Substitutions in a minibinder against a bacterial DUF7700 protein

The target is a bacterial DUF7700 domain-containing protein.

Target sequence: MTQYTEYFGGTEYRFTLTHAGKLYPGDPFPHVEEHTTYYPAGVIAFGVEGRVLPEGELGGPTLHIFDTATGQEYLRFDAFPGFEHYHYLMPGVSNHVVGFDGAANGDFVTWLLDRVKHALPQLLGQTGGAGLVPQLDAKLVKDALAPIEAALRHSELSLANLRTARNI

Starting binder sequence: GEVDLDEMPDKIALRNVRYLVEKYFDEMDRYEVMVLKEYLRQGQYKDALQFLLDIFGIPKEDLPNQ

Predicted starting complex, target first:
Amino acid sequence: MTQYTEYFGGTEYRFTLTHAGKLYPGDPFPHVEEHTTYYPAGVIAFGVEGRVLPEGELGGPTLHIFDTATGQEYLRFDAFPGFEHYHYLMPGVSNHVVGFDGAANGDFVTWLLDRVKHALPQLLGQTGGAGLVPQLDAKLVKDALAPIEAALRHSELSLANLRTARNI
Amino acid sequence: GEVDLDEMPDKIALRNVRYLVEKYFDEMDRYEVMVLKEYLRQGQYKDALQFLLDIFGIPKEDLPNQ
């Protein structure tokens, strides 16, 4: 990875190919159940996972949004310092990966929670979960956000602490 | 002839992965390198190869090792 530096900013540089991101066939790697805490919100459930990427050089908290009935994942926000990005998912079909512009939008966790609070129907509408939009319960979604924010910001999900806890 | 990745031995798949990485590494973004590394860590060499063919738009028939 000789050409990927913090200034080179894999997140910012890679995700400036288009502001719409890049579309890949198939699914991203699945979440790890043992590393994920779930927060039910009606027809959807949130998952907060501590992730360590290959070679251990990147990682941190991820917010997943699942279909409660099927377990399918429709949205993923990877809050990895220096590599922040998010996914719109059509399960079994496509994985649209969009880079986060921190210079324009500020703190990623603040941004993603604002998007979920105010724009979840629009976000979910871009995914295989668009059919859930009429069934979203705004109160259940809103009530889940404070514990989710606490989890995403907890130091236990920092890369350094994840590596220590998992001996890597 | 048509190349069937499902029938390709892992050894040959990995050899093709190394060929494509050597040729195209400078054109991969950070997310793509992460995906490739994870497939390799899991020993999923045919999946790694298919991923590279897809992102570079390369026909399987053009692979040097078959």
């Amino acid at each position: 990875m000789t050409q990927y530096t913090e200034y080179f900013g894999g997140t910012e540089y890679r995700f400036t190919l288009t502001h719409a991101g890049k579309l890949y066939p198939g699914d991203p790697f699945p979440h790890v159940e043992e590393h994920t805490t779930y927060y039910p919100a009606g027809v959807i459930a949130f998952g907060v996972e501590g992730r360590v990427l290959p070679e251990g050089e990147l990682g941190g908290p991820t917010l997943h949004i699942f279909d409660t009935a099927t377990g399918q994942e429709y949205l993923r926000f990877d809050a990895f310092p220096g590599f922040e990005h998010y996914h719109y998912l059509m399960p079994g079909v496509s994985n649209h990966v969009v880079g986060f512009d921190g210079a324009a939008n500020g703190d990623f966790v603040t941004w993603l929670l604002d998007r979920v609070k105010h724009a979840l129907p629009q976000l979910l509408g871009q995914t295989g979960g668009a059919g859930l939009v009429p069934q979203l319960d705004a109160k259940l979604v809103k009530d889940a956000l404070a514990p989710i924010e606490a989890a995403l910001r907890h130091s236990e999900l920092s890369l350094a602490n994840l590596r220590t806890a998992r001996n890597i | 002839g048509e190349v069937d990745l499902d029938e390709m031995p892992d050894k040959i798949a990995l050899r093709n992965v190394r060929y494509l990485v050597e040729k195209y590494f400078d054109e991969m973004d950070r997310y793509e390198v992460m995906v490739l590394k994870e497939y390799l860590r899991q020993g999923q060499y045919k999946d790694a190869l298919q991923f590279l063919l897809d992102i570079f738009g390369i026909p399987k028939e053009d692979l040097p090792n078959q």

All structures and binding outcomes here are computed predictions, not measurements.

The first candidate is D26->N/Y31->T. Binder D26 has no steady contact, while Y31 rests against target Y24, F83, H87 and V97 and hydrogen bonds to N95. Computed binding goes down sharply, and no reliable complex emerges. Threonine is probably too short to fill the tyrosine's largely aromatic site, though the two substitutions are not separated.

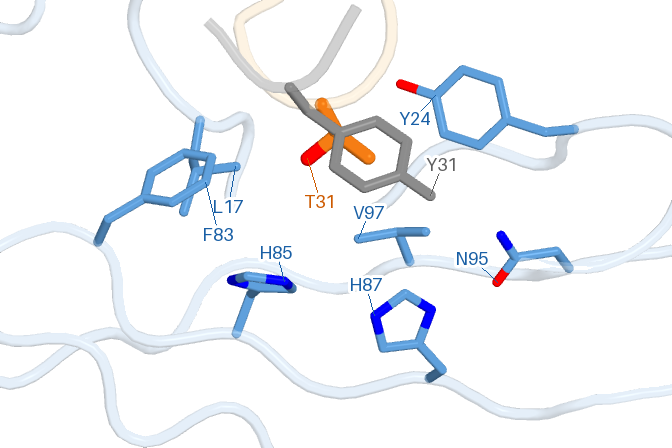
Y31->T among target Y24, F83, H87, N95 and V97, with the old side chain gray, the new one orange and target residues blue. Only one of the repeated predictions is pictured each time, with dashes for its possible hydrogen bonds; only those that persist from model to model count as bonds in the text.

Next is D29->S/Q42->R. Binder D29 grazes target R14, L17, K22 and Y24, and Q42 grazes F29. The calculation disfavors the pair. R42 settles against target F29, but S29 only brushes T16 and Y24. Removing an acid near target R14 and K22 without adding packing may be the cost.

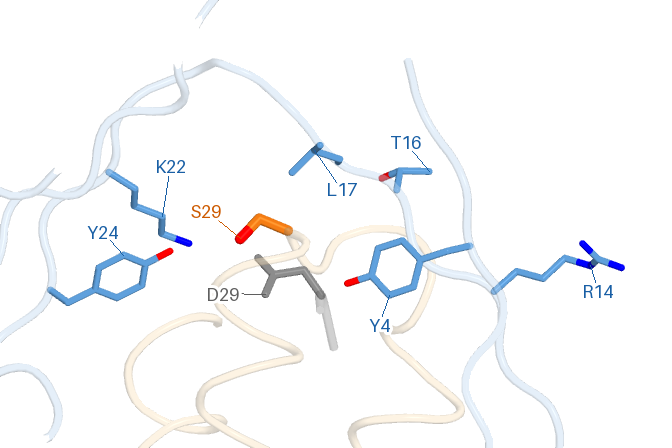
D29->S near target R14, T16, L17, K22 and Y24.

D29->R/D54->M replaces the same loop aspartate and another that just reaches target P25. It is predicted to diminish binding greatly, leaving the binder's placement uncertain. Arginine could be repelled by target R14 and K22, although M54 may also contribute.

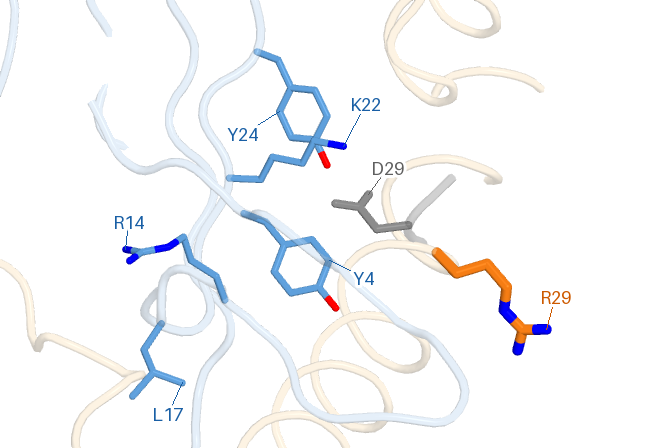
D29->R near target R14, L17, K22 and Y24.

In R18->Y/Q42->R, the binder's first helix loses an arginine with no steady contact, and Q42 again starts at the edge of target F29. Computed binding goes up, and this candidate becomes the parent. Y18 lies against target F8 and G9, R42 meets F29, and binder V21 now reaches target Y13. Since R42 also appeared in a disfavored pair, the likelier source of the gain is Y18, whose ring helps draw the first helix onto an aromatic patch.

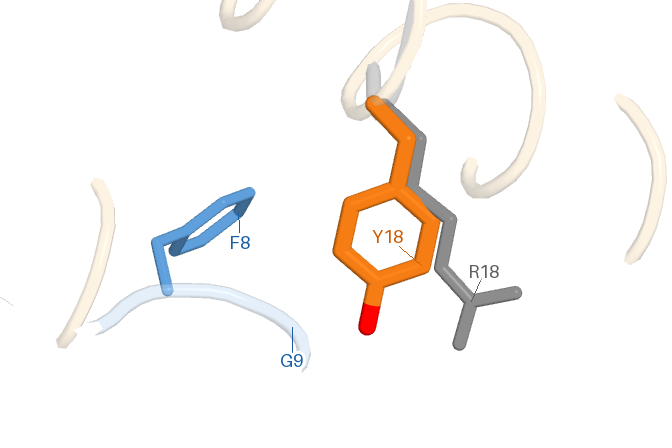
R18->Y beside target F8 and G9, with the old binder overlaid on the new pose.

D29->S/K37->E follows. In this parent, binder D29 hydrogen bonds to the backbone of target T18, and K37 forms salt bridges with E6 and E55 while touching P54. The calculation strongly disfavors the candidate and finds no dependable pose. Placing an acid between two target glutamates plausibly turns attraction into repulsion, adding to any cost of S29.

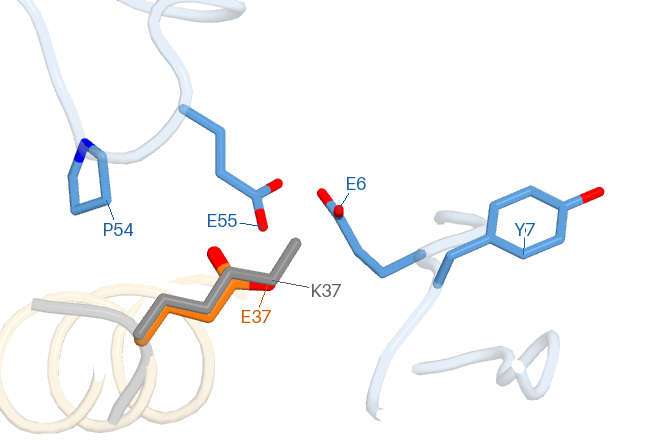
K37->E near target E6, Y7, P54 and E55, overlaid on the parent's pose.

V17->K/Y39->I alters two hydrophobic contacts, binder V17 with target F8 and binder Y39 with target F29. Computed binding falls steeply, with no trustworthy arrangement of the chains. Lysine brings charge to a nonpolar contact, and isoleucine lacks a flat face for the target's ring; either could be responsible.

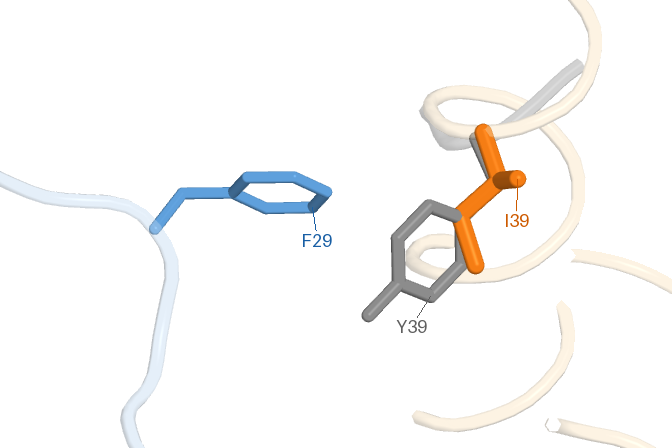
Y39->I beside target F29.

The next candidate is F25->M/L36->D. Binder F25 sits against target Y13 and F15, and L36 against F8. A large drop in binding is predicted, and the complex is poorly defined. A carboxylate pressed against phenylalanine is likely costly, and flexible methionine may be a poor replacement for a ring.

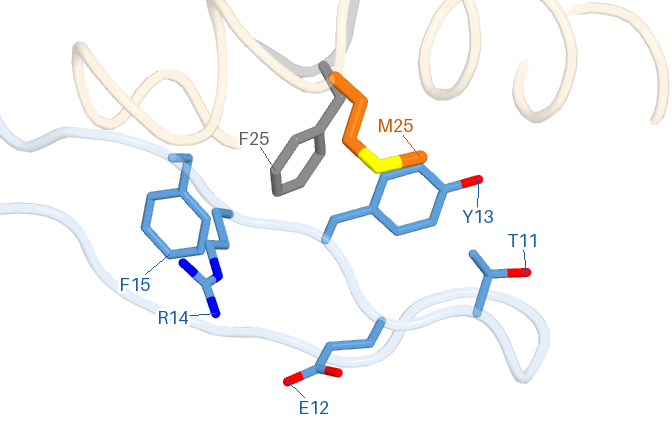
F25->M near target Y13, R14 and F15, overlaid on the parent's pose.

M34->L/Y39->N changes the second helix, where binder M34 touches target L53, P54 and F83, and Y39 touches F29. Computed binding goes down. L34 keeps target L53 and F83 and trades P54 for L58, while N39 still meets F29. The contacts explain little, though a small amide presumably covers that ring less well than tyrosine.

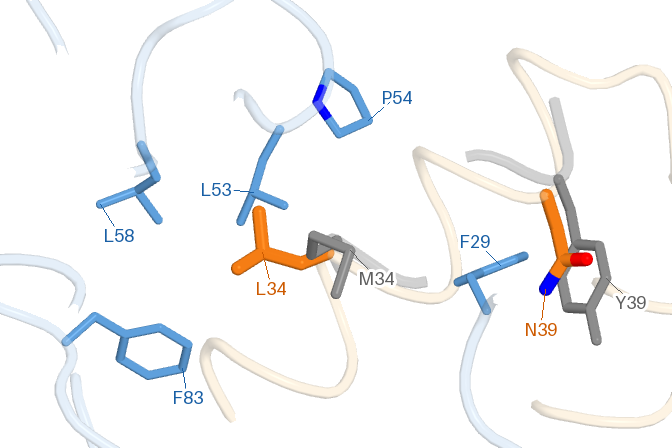
M34->L/Y39->N with target F29, L53, P54, L58 and F83.

With E22->N/E32->Y, two binder acids are replaced. E22 skims target Y13, whereas E32 forms a salt bridge with K22 and both touches and hydrogen bonds to Y24. This is heavily disfavored by the calculation, which cannot place the binder with confidence. Losing the charge pair and crowding the site with a ring is the more obvious explanation.

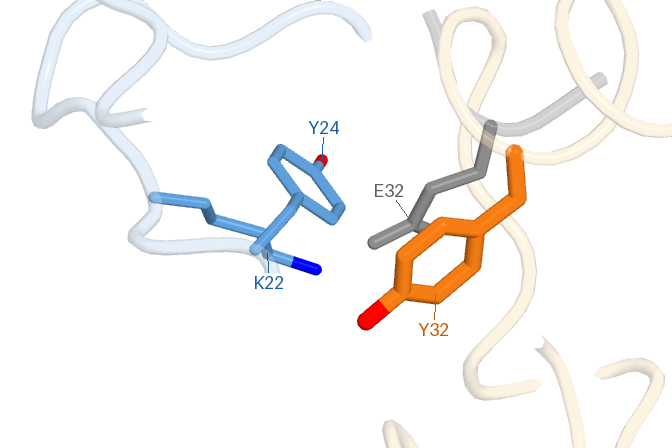
E32->Y beside target K22 and Y24.

F25->H/D29->Y revisits the binder ring on target Y13 and F15 and the aspartate bonded to the backbone of target T18. It is predicted to boost binding and becomes the parent. H25 retains both aromatic contacts and adds a hydrogen bond to the backbone of target R14. Y29 spreads across target L17, H19, A20, G21 and K22. Binder V33 also gains target F8, while M34 loses its packing on F83 and K37 on E55. The new bond and the wider loop contact may both help.

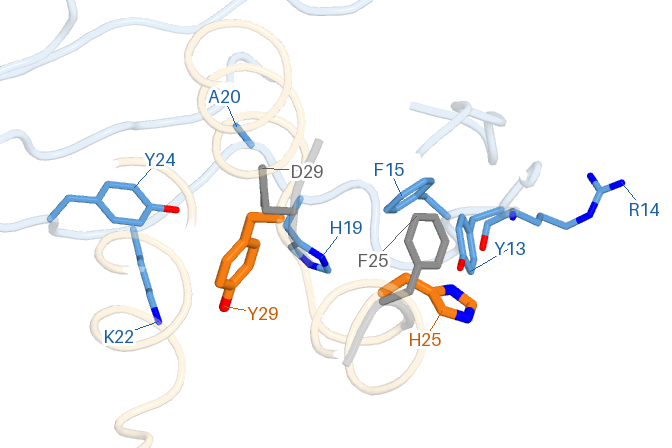
F25->H/D29->Y with target Y13, R14, F15, H19, A20 and K22.

Then comes E32->L/V33->T. Binder E32 hydrogen bonds to target Y24, and V33 nestles among Y4, F8 and F15. Computed binding goes down substantially. L32 still touches target Y24 but cannot bond to it. T33 keeps F15 and bonds to Y4, giving up F8. Binder F51 gains target P25, but H25 loses its backbone bond. The new hydroxyl apparently does not repay the lost hydrogen bonds and nonpolar packing.

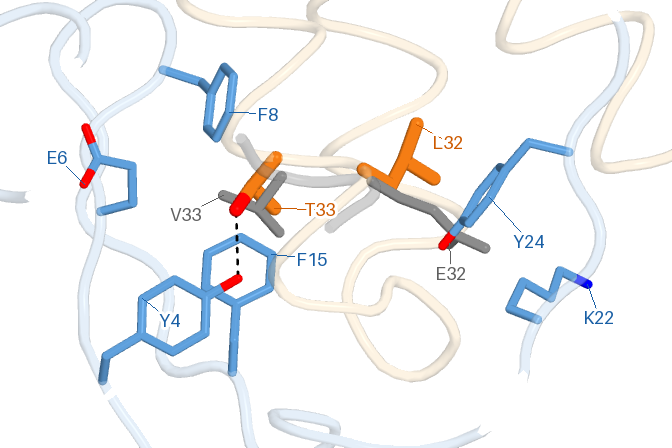
E32->L/V33->T with target Y4, F8, F15, K22 and Y24.

In D26->P/M34->Q, binder D26 starts with only glancing contacts to target R14, T16 and L17, and M34 rests on L53. The calculation favors this candidate, making it the parent. The backbones of binder P26 and M28 now hydrogen bond to target T16. Q34 bonds to target E6 and lies against L53, L58 and F83. Binder V17 gains target F8 and V21 gains F15, while E22 stops packing on Y13 and V33 on F8. Proline may hold the loop in a shape suited to the target's strand, and glutamine combines packing with a polar tip, but their shares are unresolved.

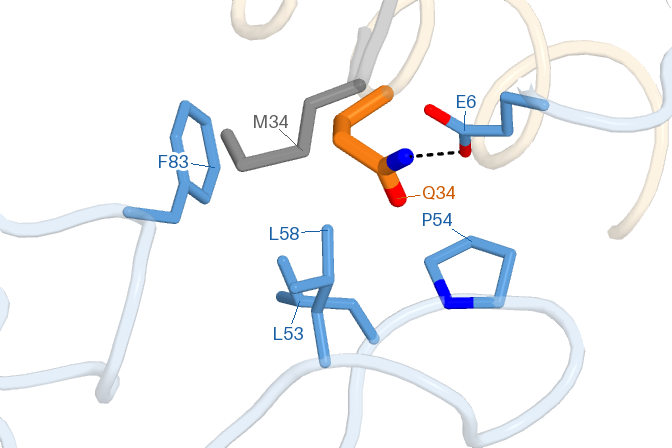
M34->Q among target E6, L53, P54, L58 and F83.

H25->W/E32->Y enlarges two binder side chains. H25 contacts target Y13, F15 and the R14 backbone, and E32 engages K22 and Y24. It is predicted to diminish binding severely, and no credible pose remains. Tryptophan may be too large here, but Y32 has already accompanied one such loss and could be enough alone.

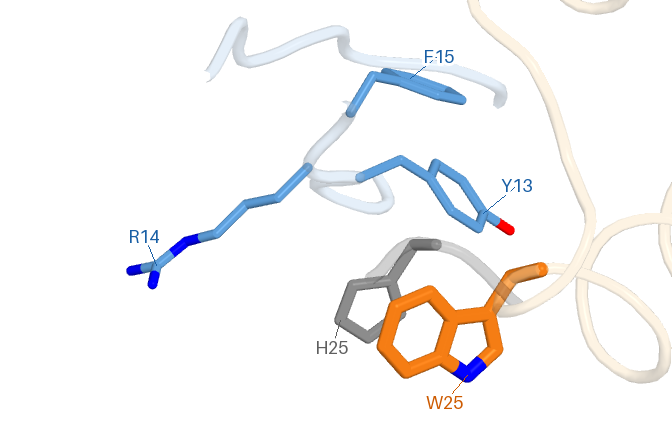
H25->W beside target Y13, R14 and F15.

V21->P/Y31->W replaces a binder valine touching target F8, Y13 and F15, and the tyrosine bonded to target N95. Computed binding drops a long way, without a settled complex. Proline probably distorts the first helix, while tryptophan lacks the tyrosine hydroxyl and may overfill its site.

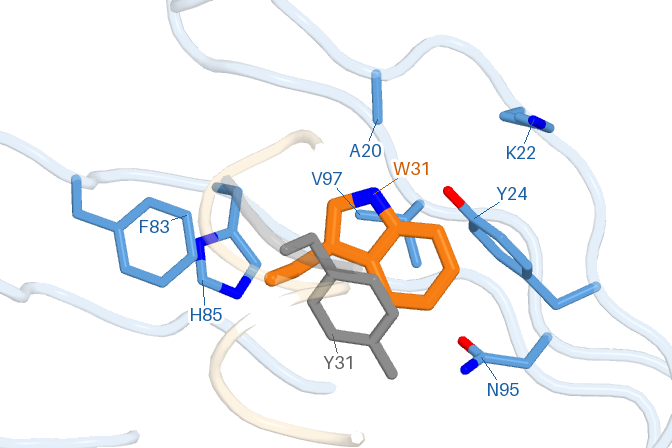
Y31->W among target Y24, F83, N95 and V97, overlaid on the parent's pose.

V17->Y/R30->I comes next. Binder V17 touches target F8. R30 runs along target Y4, L17, L58 and F83, forms a salt bridge with E6 and bonds to the G82 backbone. The calculation strongly disfavors the pair, and the docking becomes unreliable. Isoleucine can make neither polar link, and tyrosine may be too bulky at 17.

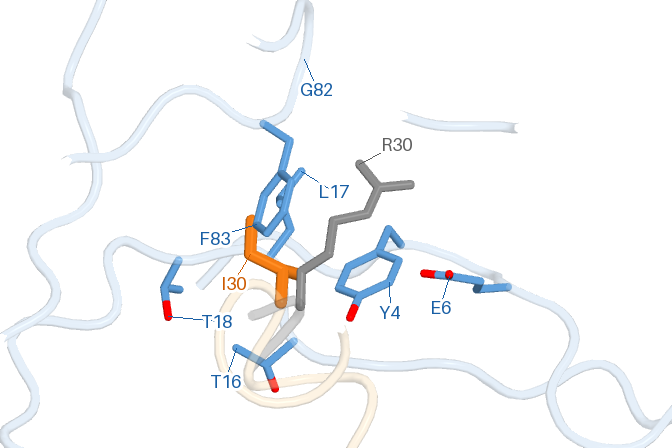
R30->I among target Y4, E6, L17, G82 and F83, overlaid on the parent's pose.

Y39->W/L40->V enlarges the binder residue on target F29 and shortens one on target F8. Computed binding goes far down, with no convincing pose. Valine has less reach than leucine and suits a helix less well, and the larger ring may fit poorly, but the cause is uncertain.

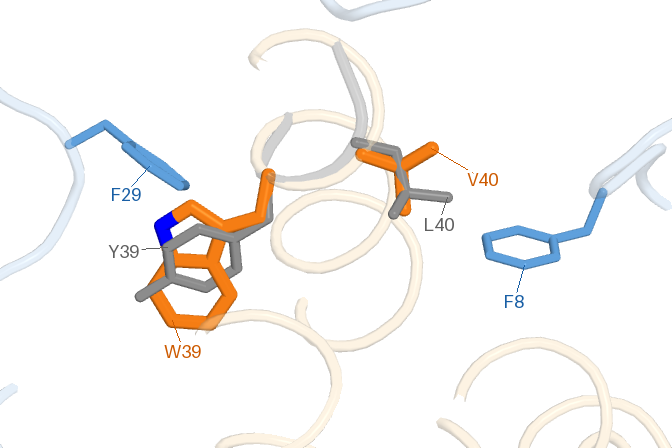
Y39->W/L40->V with target F8 and F29, overlaid on the parent's pose.

Y29->L/R30->L changes binder Y29, now against target T18, H19 and K22, along with the arginine linked to target E6 and G82. This is predicted to diminish binding. L29 loses target H19. L30 keeps the arginine's packing partners and makes a backbone bond with target T16, but both earlier polar links disappear. Binder V17 also loses target F8, P26 its bond to T16, and K37 its bond to the Y7 backbone. Nonpolar contact seems to be only part of what R30 supplies.

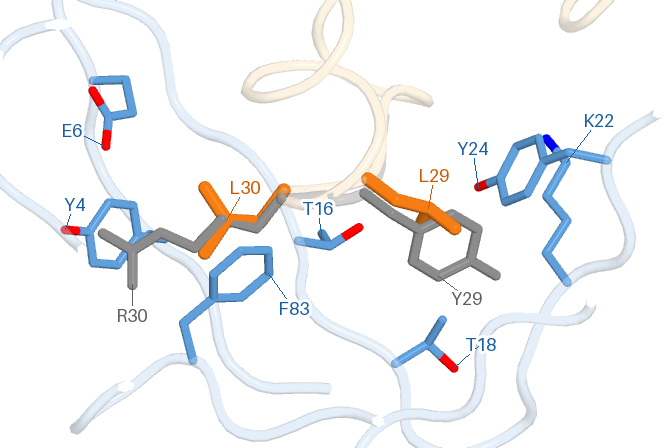
Y29->L/R30->L with target Y4, E6, T16, T18, K22 and F83.

E22->V/Y31->W removes the hydrogen bond that binder E22 now makes to target Y13 and again replaces the tyrosine beside target Y24 and N95. The calculation disfavors it by a wide margin and yields no reliable complex. A second large loss with W31 suggests that this site needs tyrosine's particular shape, although V22 may contribute.

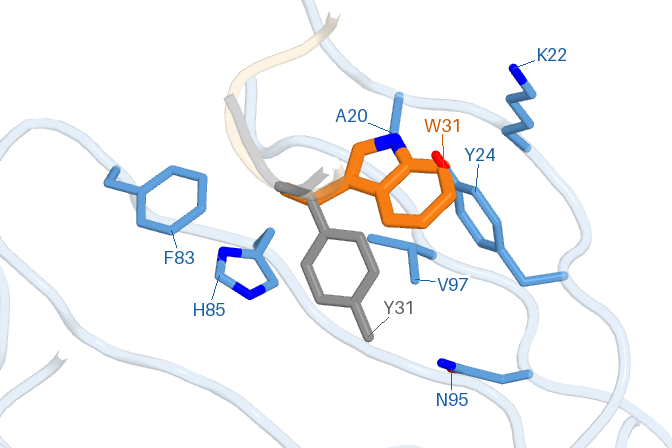
Y31->W near target K22, Y24, F83, N95 and V97, overlaid on the parent's pose.

E22->D/L36->F shortens the binder acid bonded to target Y13 and puts a ring in place of the leucine on target F8. Computed binding goes down sharply. D22 scarcely reaches Y13, while F36 still contacts F8. Aspartate is probably too short for the bond, and the added bulk at 36 may disturb neighboring packing.

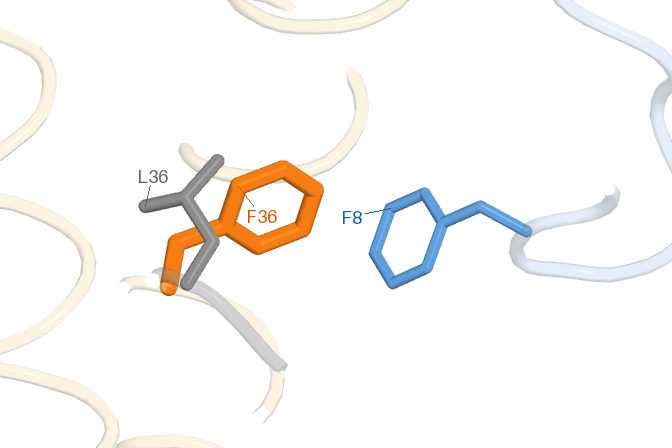
L36->F beside target F8.

The best design overall carries R18->Y/F25->H/D26->P/D29->Y/M34->Q/Q42->R. Its modelled interface is confident, and its predicted binding is far better than that of the starting binder.

Final binder sequence: GEVDLDEMPDKIALRNVYYLVEKYHPEMYRYEVQVLKEYLRRGQYKDALQFLLDIFGIPKEDLPNQ

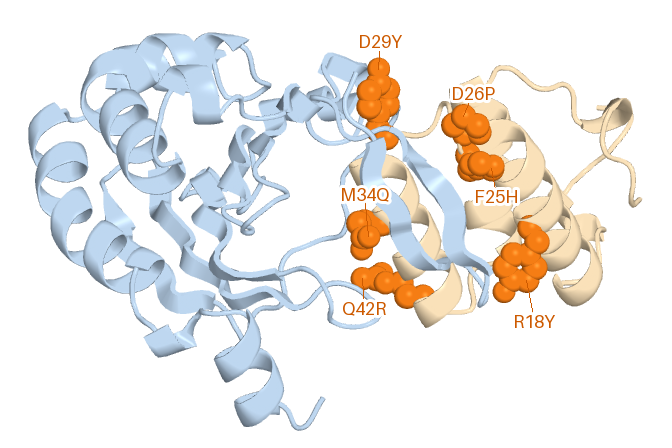
The final complex, with the target pale blue, the binder pale orange and side chains that differ from the start as orange spheres.

The predictions favor a binder whose second helix keeps its polar anchors: R30 for target E6 and G82, Y31 for the site around Y24, F83 and N95, E32 for K22 and Y24, and K37 for E6 and E55. Q34 fits beside them, bonding to target E6 while covering nonpolar surface. The target's F8, Y13 and F15 are best met by aliphatic binder residues at 17, 21, 33, 36 and 40, with tyrosine at 18, a full-length glutamate at 22 and histidine at 25. In the binder's loop, the favored combination is P26, with backbone bonds to target T16, and a broad Y29. Target F29 is covered by binder V35, E38, Y39 and R42.

Because substitutions came in pairs, individual preferences remain inferences. The calculations argue against removing or reversing the anchoring charges, placing new charges against target F8, putting proline within the first helix, and enlarging residues that already fit, especially to tryptophan at 25, 31 or 39.